Antibody variants against a DUF2922 domain-containing protein

The site on this DUF2922 domain-containing protein from Alicyclobacillaceae poses a mixed chemical problem. Its strands, helix and loops interleave charged and amide side chains with nonpolar ones, so a binder must cover greasy surface without stranding polar groups away from water. The structures and binding effects described here may be plausible, but all are computed and none is measured.

Target sequence: MAAKVSLHLMFMTDRNKKVRIAIPNPKQPVDPTAVQNAAQLIVEKGVFDLPQGKIVQALPAEQTQTDTSSVS

Starting antibody Fv: VH: QVQLVQSGAEVKKPGASVKVSCKASGYTFTRYFIHWVRQAPGQGLEWMGRIFPLSGVTKYAPRLQDRVTMTRDTSTSTVYMELSSLRSEDTAVYYCARGDFSQPDKSYWGQGTTVTVSS VL: DVVMTQSPLSLPVTLGQPASISCKSSQSLLDDNGKNELNWFQQRPGQSPRRLIYEASKRSSGVPDRFSGSGSGTDFTLKISRVEAEDVGVYYCMQSLDLPFTFGQGTRLEIK

Predicted structure:
């Protein structure tokens, strides 16, 4: 079993830049409500000072799965 | 169901101000930008600005920055757009709209508010 | 400001035939994540606008698959594979890369 799940929280900044924050090793199955609440907390805390500007809005998160096994 | 309901039509004289409201329902008001877009008769669309209701942070189109103010009241889930020093060229339908225009969901628009500026 | 130029501005089309609308921006709309920040809106007579396409080529929820978007950078196209009577209206492209957001002039689609 070698599937890997990547989860990126997505945000909009005050300079209209979209930024991604990686969540390593997310618990599975990914709970969409918990993901949105975590992203919203990051917005509400307002503590990130990024080169792209201040985070102001949470966007839909991106989930990807990398399958390291193959079927032949 | 997401709804944006705007205040009714306004008739104003040049030099006056107008304040249009946009009441949101059906979603968490503080989590999405509200944009204002206007459309003069027979003309295209012009983006006026946006407000993020959680923080109240605004960004305005430079052409309107000196005359437009956007505010919100989170207790009533309502956004306001005020345009001052009205001119005849401000005659338009004014729309509020929810969303980052890059999301897969439908963008949601208010029904429009006609503002007529005449002497 | 990013200037958005649409062509044609008037587009009479026979029912059931394809339609194509061009939109050109004065600068690249490609963002830092490789996404084109180009949107297409439809405004039917007497109605508020609705979004058809985001990120140049992705259909919004509920938009029929006869609508498709393509292009990258500065040149973009909206296509309707088979025009229906309900498609009458004005179509706008809009860039959402840089503030202020800006629209094209609009293309009026009519059934001839």
């Amino acid at each position: 079993m070698a599937a890997k799940v990547s989860l990126h929280l997505m945000f909009m900044t005050d300079r209209n830049k979209k930024v991604r924050i990686a969540i390593p090793n997310p618990k599975q199955p990914v709970d969409p409500t918990a993901v949105q609440n975590a992203a919203q907390l990051i917005v509400e805390k307002g503590v990130f000072d990024l080169p792209q500007g201040k985070i102001v809005q949470a966007l839909p998160a991106e989930q990807t799965q990398t399958d390291t096994s193959s079927v032949s | 169901q997401v709804q944006l309901v705007q205040s009714g039509a306004e008739v104003k004289k040049p030099g006056a101000s107008v304040k249009v409201s946009c009441k949101a329902s059906g979603y968490t008001f503080t989590r999405y930008f509200i944009h204002w877009v206007r459309q003069a008769p027979g003309q295209g669309l012009e983006w006026m600005g946006r407000i993020f209701p959680l923080s109240g942070v605004t960004k305005y189109a430079p052409r309107l920055q000196d005359r437009v103010t956007m505010t919100r009241d989170t207790s009533t889930s309502t956004v306001y757009m005020e345009l001052s020093s009205l001119r005849s060229e401000d005659t338009a339908v004014y729309y509020c709209a929810r969303g980052d225009f890059s999301q897969p969901d439908k963008s949601y628009w208010g029904q429009g508010t006609t503002v007529t500026v005449s002497s | 400001d990013v200037v958005m130029t649409q062509s044609p501005l008037s587009l009479p089309v026979t029912l059931g035939q394809p339609a194509s609308i061009s939109c050109k921006s004065s600068q690249s709309l490609l963002d830092d994540n490789g996404k084109n920040e180009l949107n297409w809106f439809q405004q039917r007579p007497g109605q508020s606008p609705r979004r058809l396409i985001y990120e140049a080529s992705k259909r919004s929820s509920g938009v029929p698959d006869r609508f498709s978007g393509s292009g990258s950078g500065t040149d973009f196209t909206l296509k309707i594979s088979r025009v229906e009577a309900e498609d009458v209206g004005v179509y706008y492209c809009m860039q959402s890369l840089d503030l202020p957001f800006t629209f094209g002039q609009g293309t009026r689609l009519e059934i001839k």

Antibody residues carry H: for the heavy chain or L: for the light chain, and target residues have no prefix. Numbering is sequential along each chain. Each mutant is made from and compared with the reference, the best design so far, which is initially the starting Fv.

1. L:D98S leaves predicted binding about the same, and the reference stands. Aspartate and serine alike only graze Asn16 from this CDR-L3 position, so the charge seems to contribute little in this background. A backbone hydrogen bond appears elsewhere, from H:Arg31 to Gln57, without evident benefit.

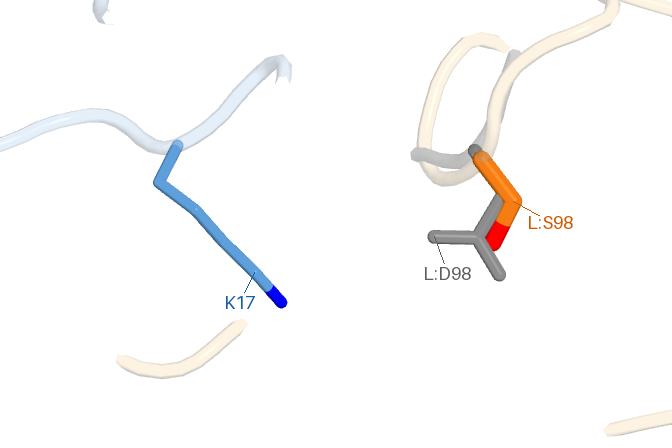
L:D98S is shown near Lys17, with the old side chain gray, the new one orange and the target blue. Only one of the repeated predictions is pictured each time, with dashes for its possible hydrogen bonds; the discussion ignores those that don't recur across predictions.

2. L:E37R gives a predicted loss and is dropped. The CDR-L1 glutamate forms a salt bridge with Lys18 on a target strand, whereas the mutant cannot be placed reliably. The likely cause is charge reversal, which replaces attraction to the lysine with repulsion.

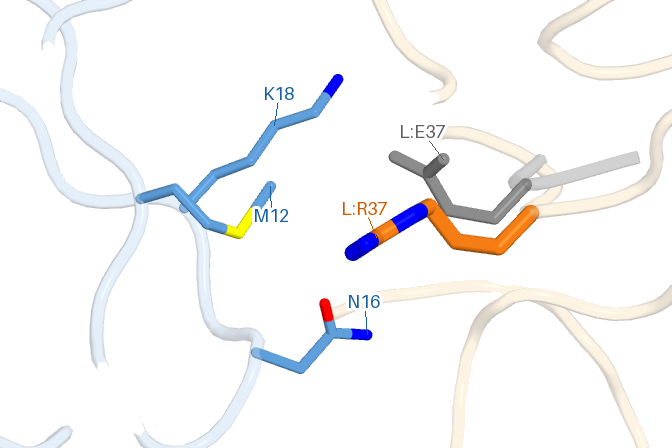
L:E37R is shown with Met12, Asn16 and Lys18.

3. H:R50S/H:S102Q/L:N33D comes out far behind in the prediction and is discarded. In the reference, H:Arg50 hydrogen-bonds to Asn16, H:Ser102 to Lys18, and L:Asn33 to the Lys18 backbone. The mutant has no dependable bound model. Disruption of this polar network is a reasonable explanation, but the blame cannot be assigned to any one mutation.

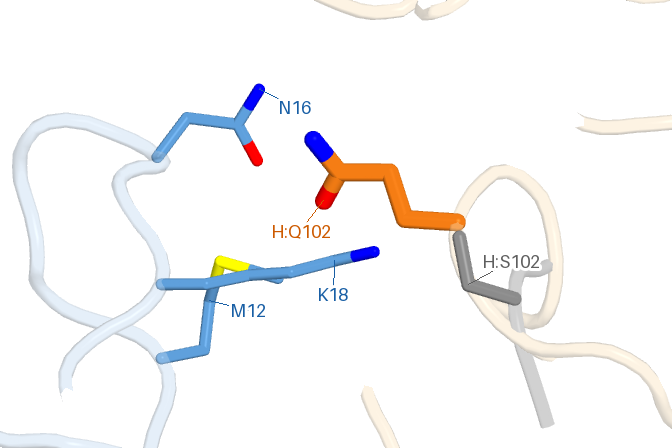
H:S102Q is shown with Met12, Asn16 and Lys18.

4. L:S96D is about neutral in the prediction and is not kept. Both residues hydrogen-bond to Asn16 through the CDR-L3 backbone, which may explain why the side chain can change. Elsewhere, H:Arg31 gains a backbone hydrogen bond to Gln57 but loses its packing against Gln40, and H:Leu54 ceases to rest on Glu44.

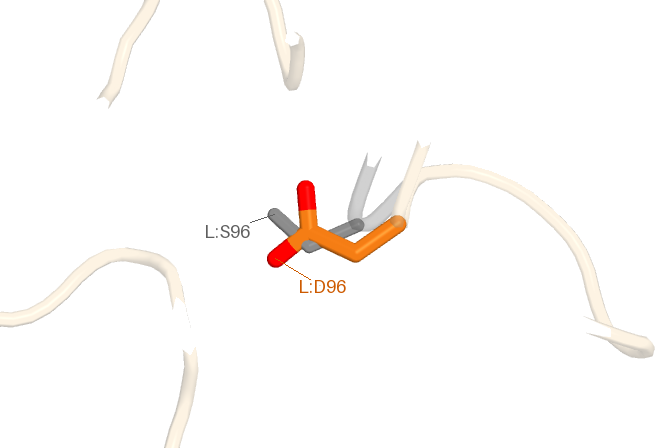
L:S96D is shown with no target residue close enough to draw.

5. L:N33F is expected to enhance affinity and becomes the reference. The asparagine's hydrogen bond to the Lys18 backbone gives way to a ring lying against Lys18 and Arg20, while nearby L:Asp31 gains a salt bridge to Lys18. Lysine and arginine have long hydrocarbon stems beneath their charged tips. Covering these with a ring while an acid meets the lysine's charge plausibly outweighs the lost bond.

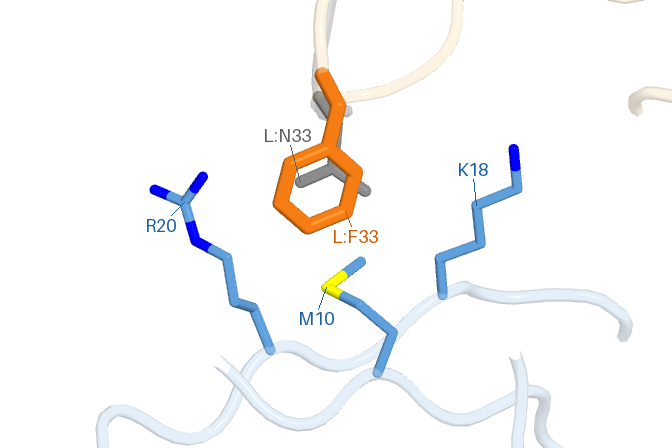
L:N33F is shown with Met10, Lys18 and Arg20.

6. L:F101N comes out behind in the prediction, so the phenylalanine stays. Its ring in CDR-L3 rests against Asn16, while the smaller asparagine makes no lasting contact with the target. The ring may help shelter the hydrogen bonds around Asn16. New packing between H:Phe52 and Val43 does not make up the difference.

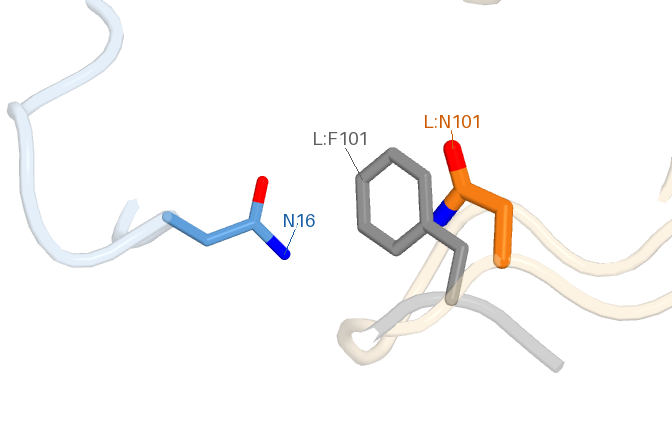
L:F101N is shown beside Asn16.

7. H:R31F makes no appreciable difference to predicted affinity, and the reference is unchanged. Either side chain leans on Gln40 of the target helix from CDR-H1. This suggests that the position supplies contact surface and does not depend on a positive charge.

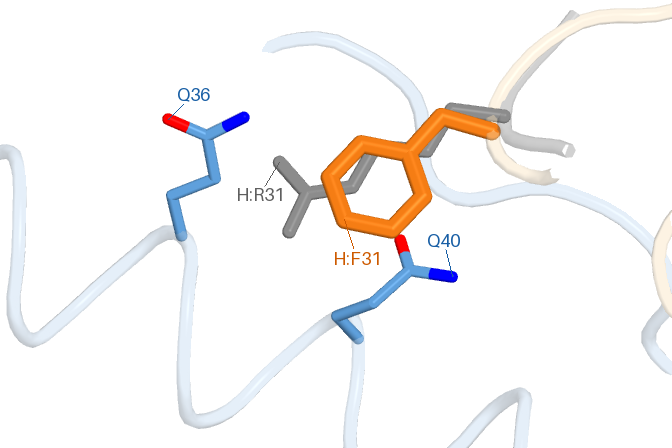
H:R31F is shown with Gln36 and Gln40.

8. H:L54K is expected to reduce affinity and is set aside. The CDR-H2 leucine only brushes Gln40, Val43 and Glu44. Lysine packs against Glu44 and forms a salt bridge with it, and H:Asp100 gains contact with Leu59. These added contacts do not explain the result. One possibility is that desolvating and immobilizing the lysine costs more than the ion pair returns.

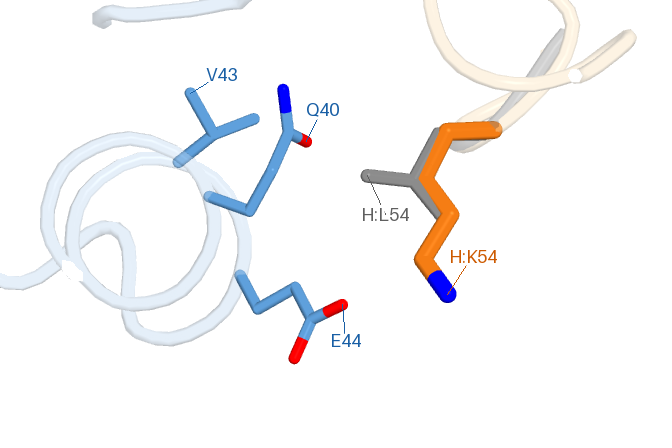
H:L54K is shown with Gln40, Val43 and Glu44.

9. H:F33Y brings a large predicted loss and is rejected. This CDR-H1 phenylalanine sits against the strand residues Val56 and Gln57, and with tyrosine no trustworthy binding arrangement emerges. Since only a hydroxyl is added, the ring probably occupies a snug space that lacks either room or a hydrogen-bond partner for it.

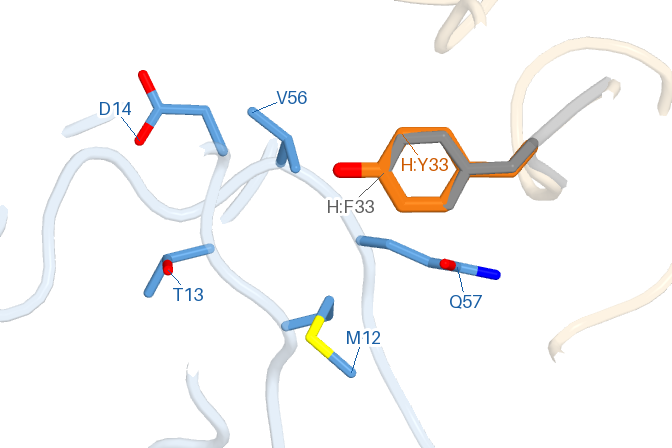
H:F33Y is shown with Met12, Thr13, Asp14, Val56 and Gln57.

10. H:F52M comes out ahead in the prediction and joins L:N33F in the reference. Methionine in CDR-H2 contacts Val56 and Gln57 just as phenylalanine does, so the partners alone do not account for the gain. A flexible nonpolar chain may follow this surface more closely than a rigid ring.

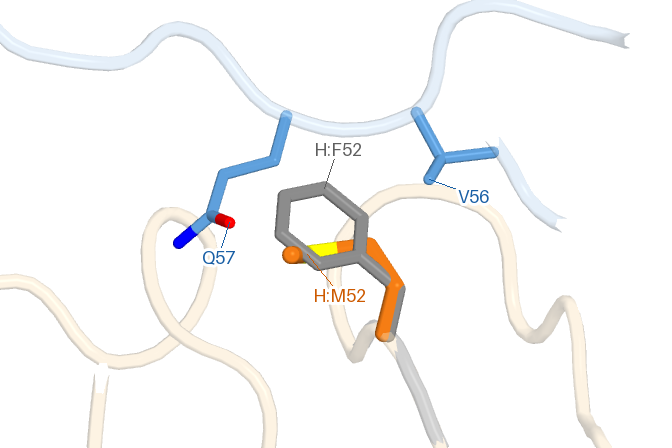
H:F52M is shown with Val56 and Gln57.

11. H:S55H is roughly level with the reference in the prediction and is not adopted. Serine skims Val56, while histidine makes similarly light contact with Val43 and Glu44. H:Arg50 gains a hydrogen bond to the Asp14 backbone and H:Leu54 settles against Val43, with no clear net effect.

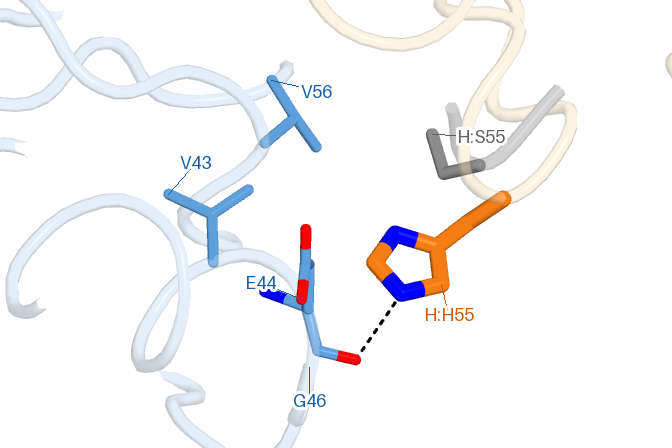
H:S55H is shown with Val43, Glu44, Gly46 and Val56.

12. H:Y32H/H:S55H/H:F101N yields a predicted gain, and all three mutations enter the reference. H:His32, like the tyrosine before it, hardly reaches Gln57. H:His55 trades serine's faint contact with Val56 for packing against Glu44 and a hydrogen bond to its backbone. In CDR-H3, H:Asn101 lies against Met12 and Leu59, where phenylalanine has no persistent contact. H:Leu54 also meets Val43, and H:Ser102 packs against and hydrogen-bonds to Gln57. Because H:S55H alone is neutral, the gain seems to need one or both of the other mutations, but their shares are unresolved.

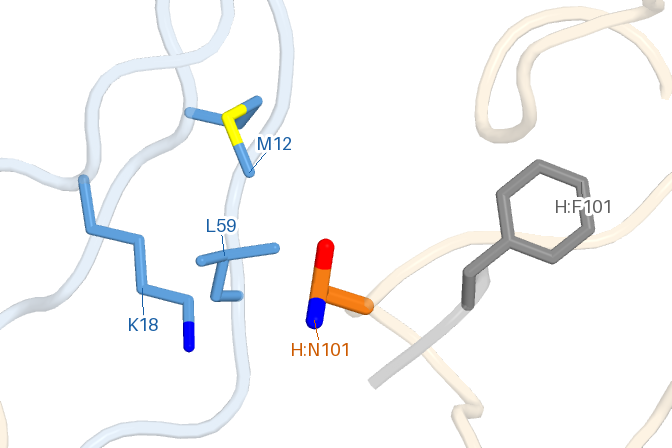
H:F101N is shown with Met12, Lys18 and Leu59, with the old binder laid onto the new pose.

13. H:R31K leaves expected affinity essentially unchanged, so arginine stays. Lysine preserves both the packing against Gln40 and the backbone hydrogen bond to Gln57. As with phenylalanine at this position, the guanidinium group appears dispensable.

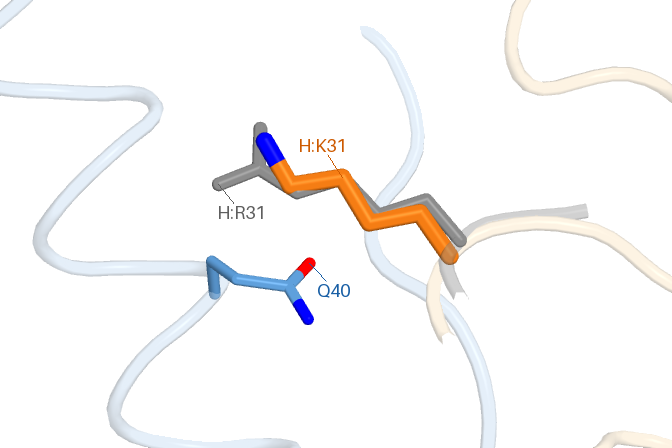
H:R31K is shown beside Gln40.

14. H:S102I produces neither a clear predicted gain nor a loss and is not carried forward. Isoleucine still touches Gln57 but lacks serine's hydrogen bond, and neighboring H:Asn101 loses contact with Met12. Added nonpolar surface may compensate, or those interactions may be worth little.

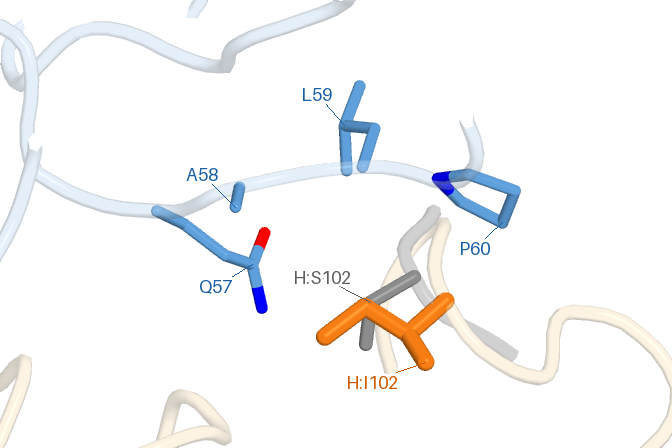
H:S102I is shown with Gln57, Ala58, Leu59 and Pro60.

15. H:S102R comes out about even in the prediction, and serine is retained. Arginine keeps the packing against Gln57 and hydrogen-bonds to the Ala58 backbone instead of to Gln57. In this background, the position seems to accept very different side chains.

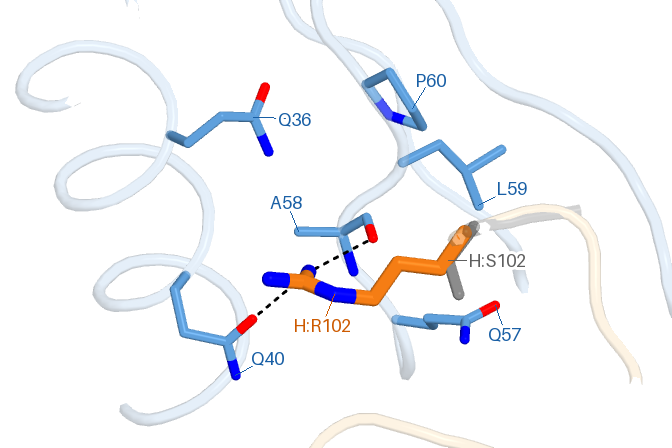
H:S102R is shown with Gln36, Gln40, Gln57, Ala58, Leu59 and Pro60.

The best design overall is mutant 12, which carries H:Y32H/H:F52M/H:S55H/H:F101N/L:N33F and comes out far ahead of the start in the prediction. Its interface is modelled with confidence.

Final sequence: VH: QVQLVQSGAEVKKPGASVKVSCKASGYTFTRHFIHWVRQAPGQGLEWMGRIMPLHGVTKYAPRLQDRVTMTRDTSTSTVYMELSSLRSEDTAVYYCARGDNSQPDKSYWGQGTTVTVSS VL: DVVMTQSPLSLPVTLGQPASISCKSSQSLLDDFGKNELNWFQQRPGQSPRRLIYEASKRSSGVPDRFSGSGSGTDFTLKISRVEAEDVGVYYCMQSLDLPFTFGQGTRLEIK

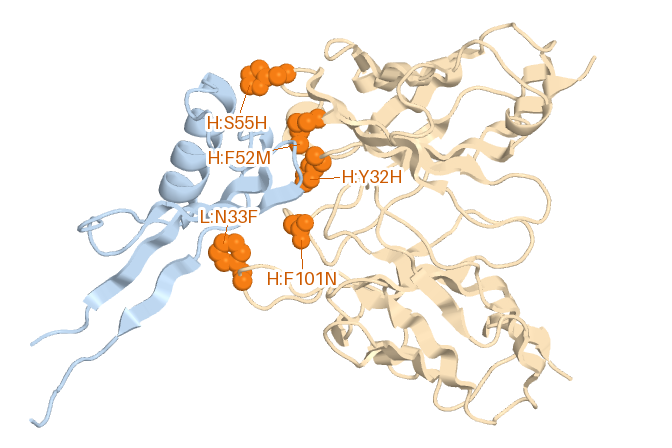
The whole final complex is shown with the target pale blue, the binder pale orange and the side chains that differ from the start as orange spheres.

At the target's basic strand surface, the predictions favor acids together with an aromatic ring. L:Asp31 and L:Glu37 pair with Lys18, while L:Phe33 covers Met10, Lys18 and Arg20. L:Asp98 pairs with Lys17 in the final model, although serine serves as well in the starting background. Asn16 is held by hydrogen bonds from H:Arg50 and the backbones of L:Ser96 and L:Leu97, with packing from L:Leu99 and L:Phe101, where the ring is preferred to a small amide.

Over Val56 and Gln57, the predictions favor nonpolar side chains of particular shape: phenylalanine at H:33 and methionine at H:52. Beside the helix, leucine is preferred to lysine at H:54. H:His55 against Glu44 and H:Asn101 against Met12 and Leu59 are supported only as a set with H:His32. Positions H:31 and H:102 tolerate varied single mutations.

The changes to avoid, on these predictions, are a positive charge at L:37, a ring hydroxyl at H:33, lysine at H:54, asparagine at L:101, and the combination H:R50S/H:S102Q/L:N33D. Across the series, the models favor well-fitted packing around preserved polar contacts, and an extra hydrogen bond or salt bridge does not by itself ensure a predicted gain.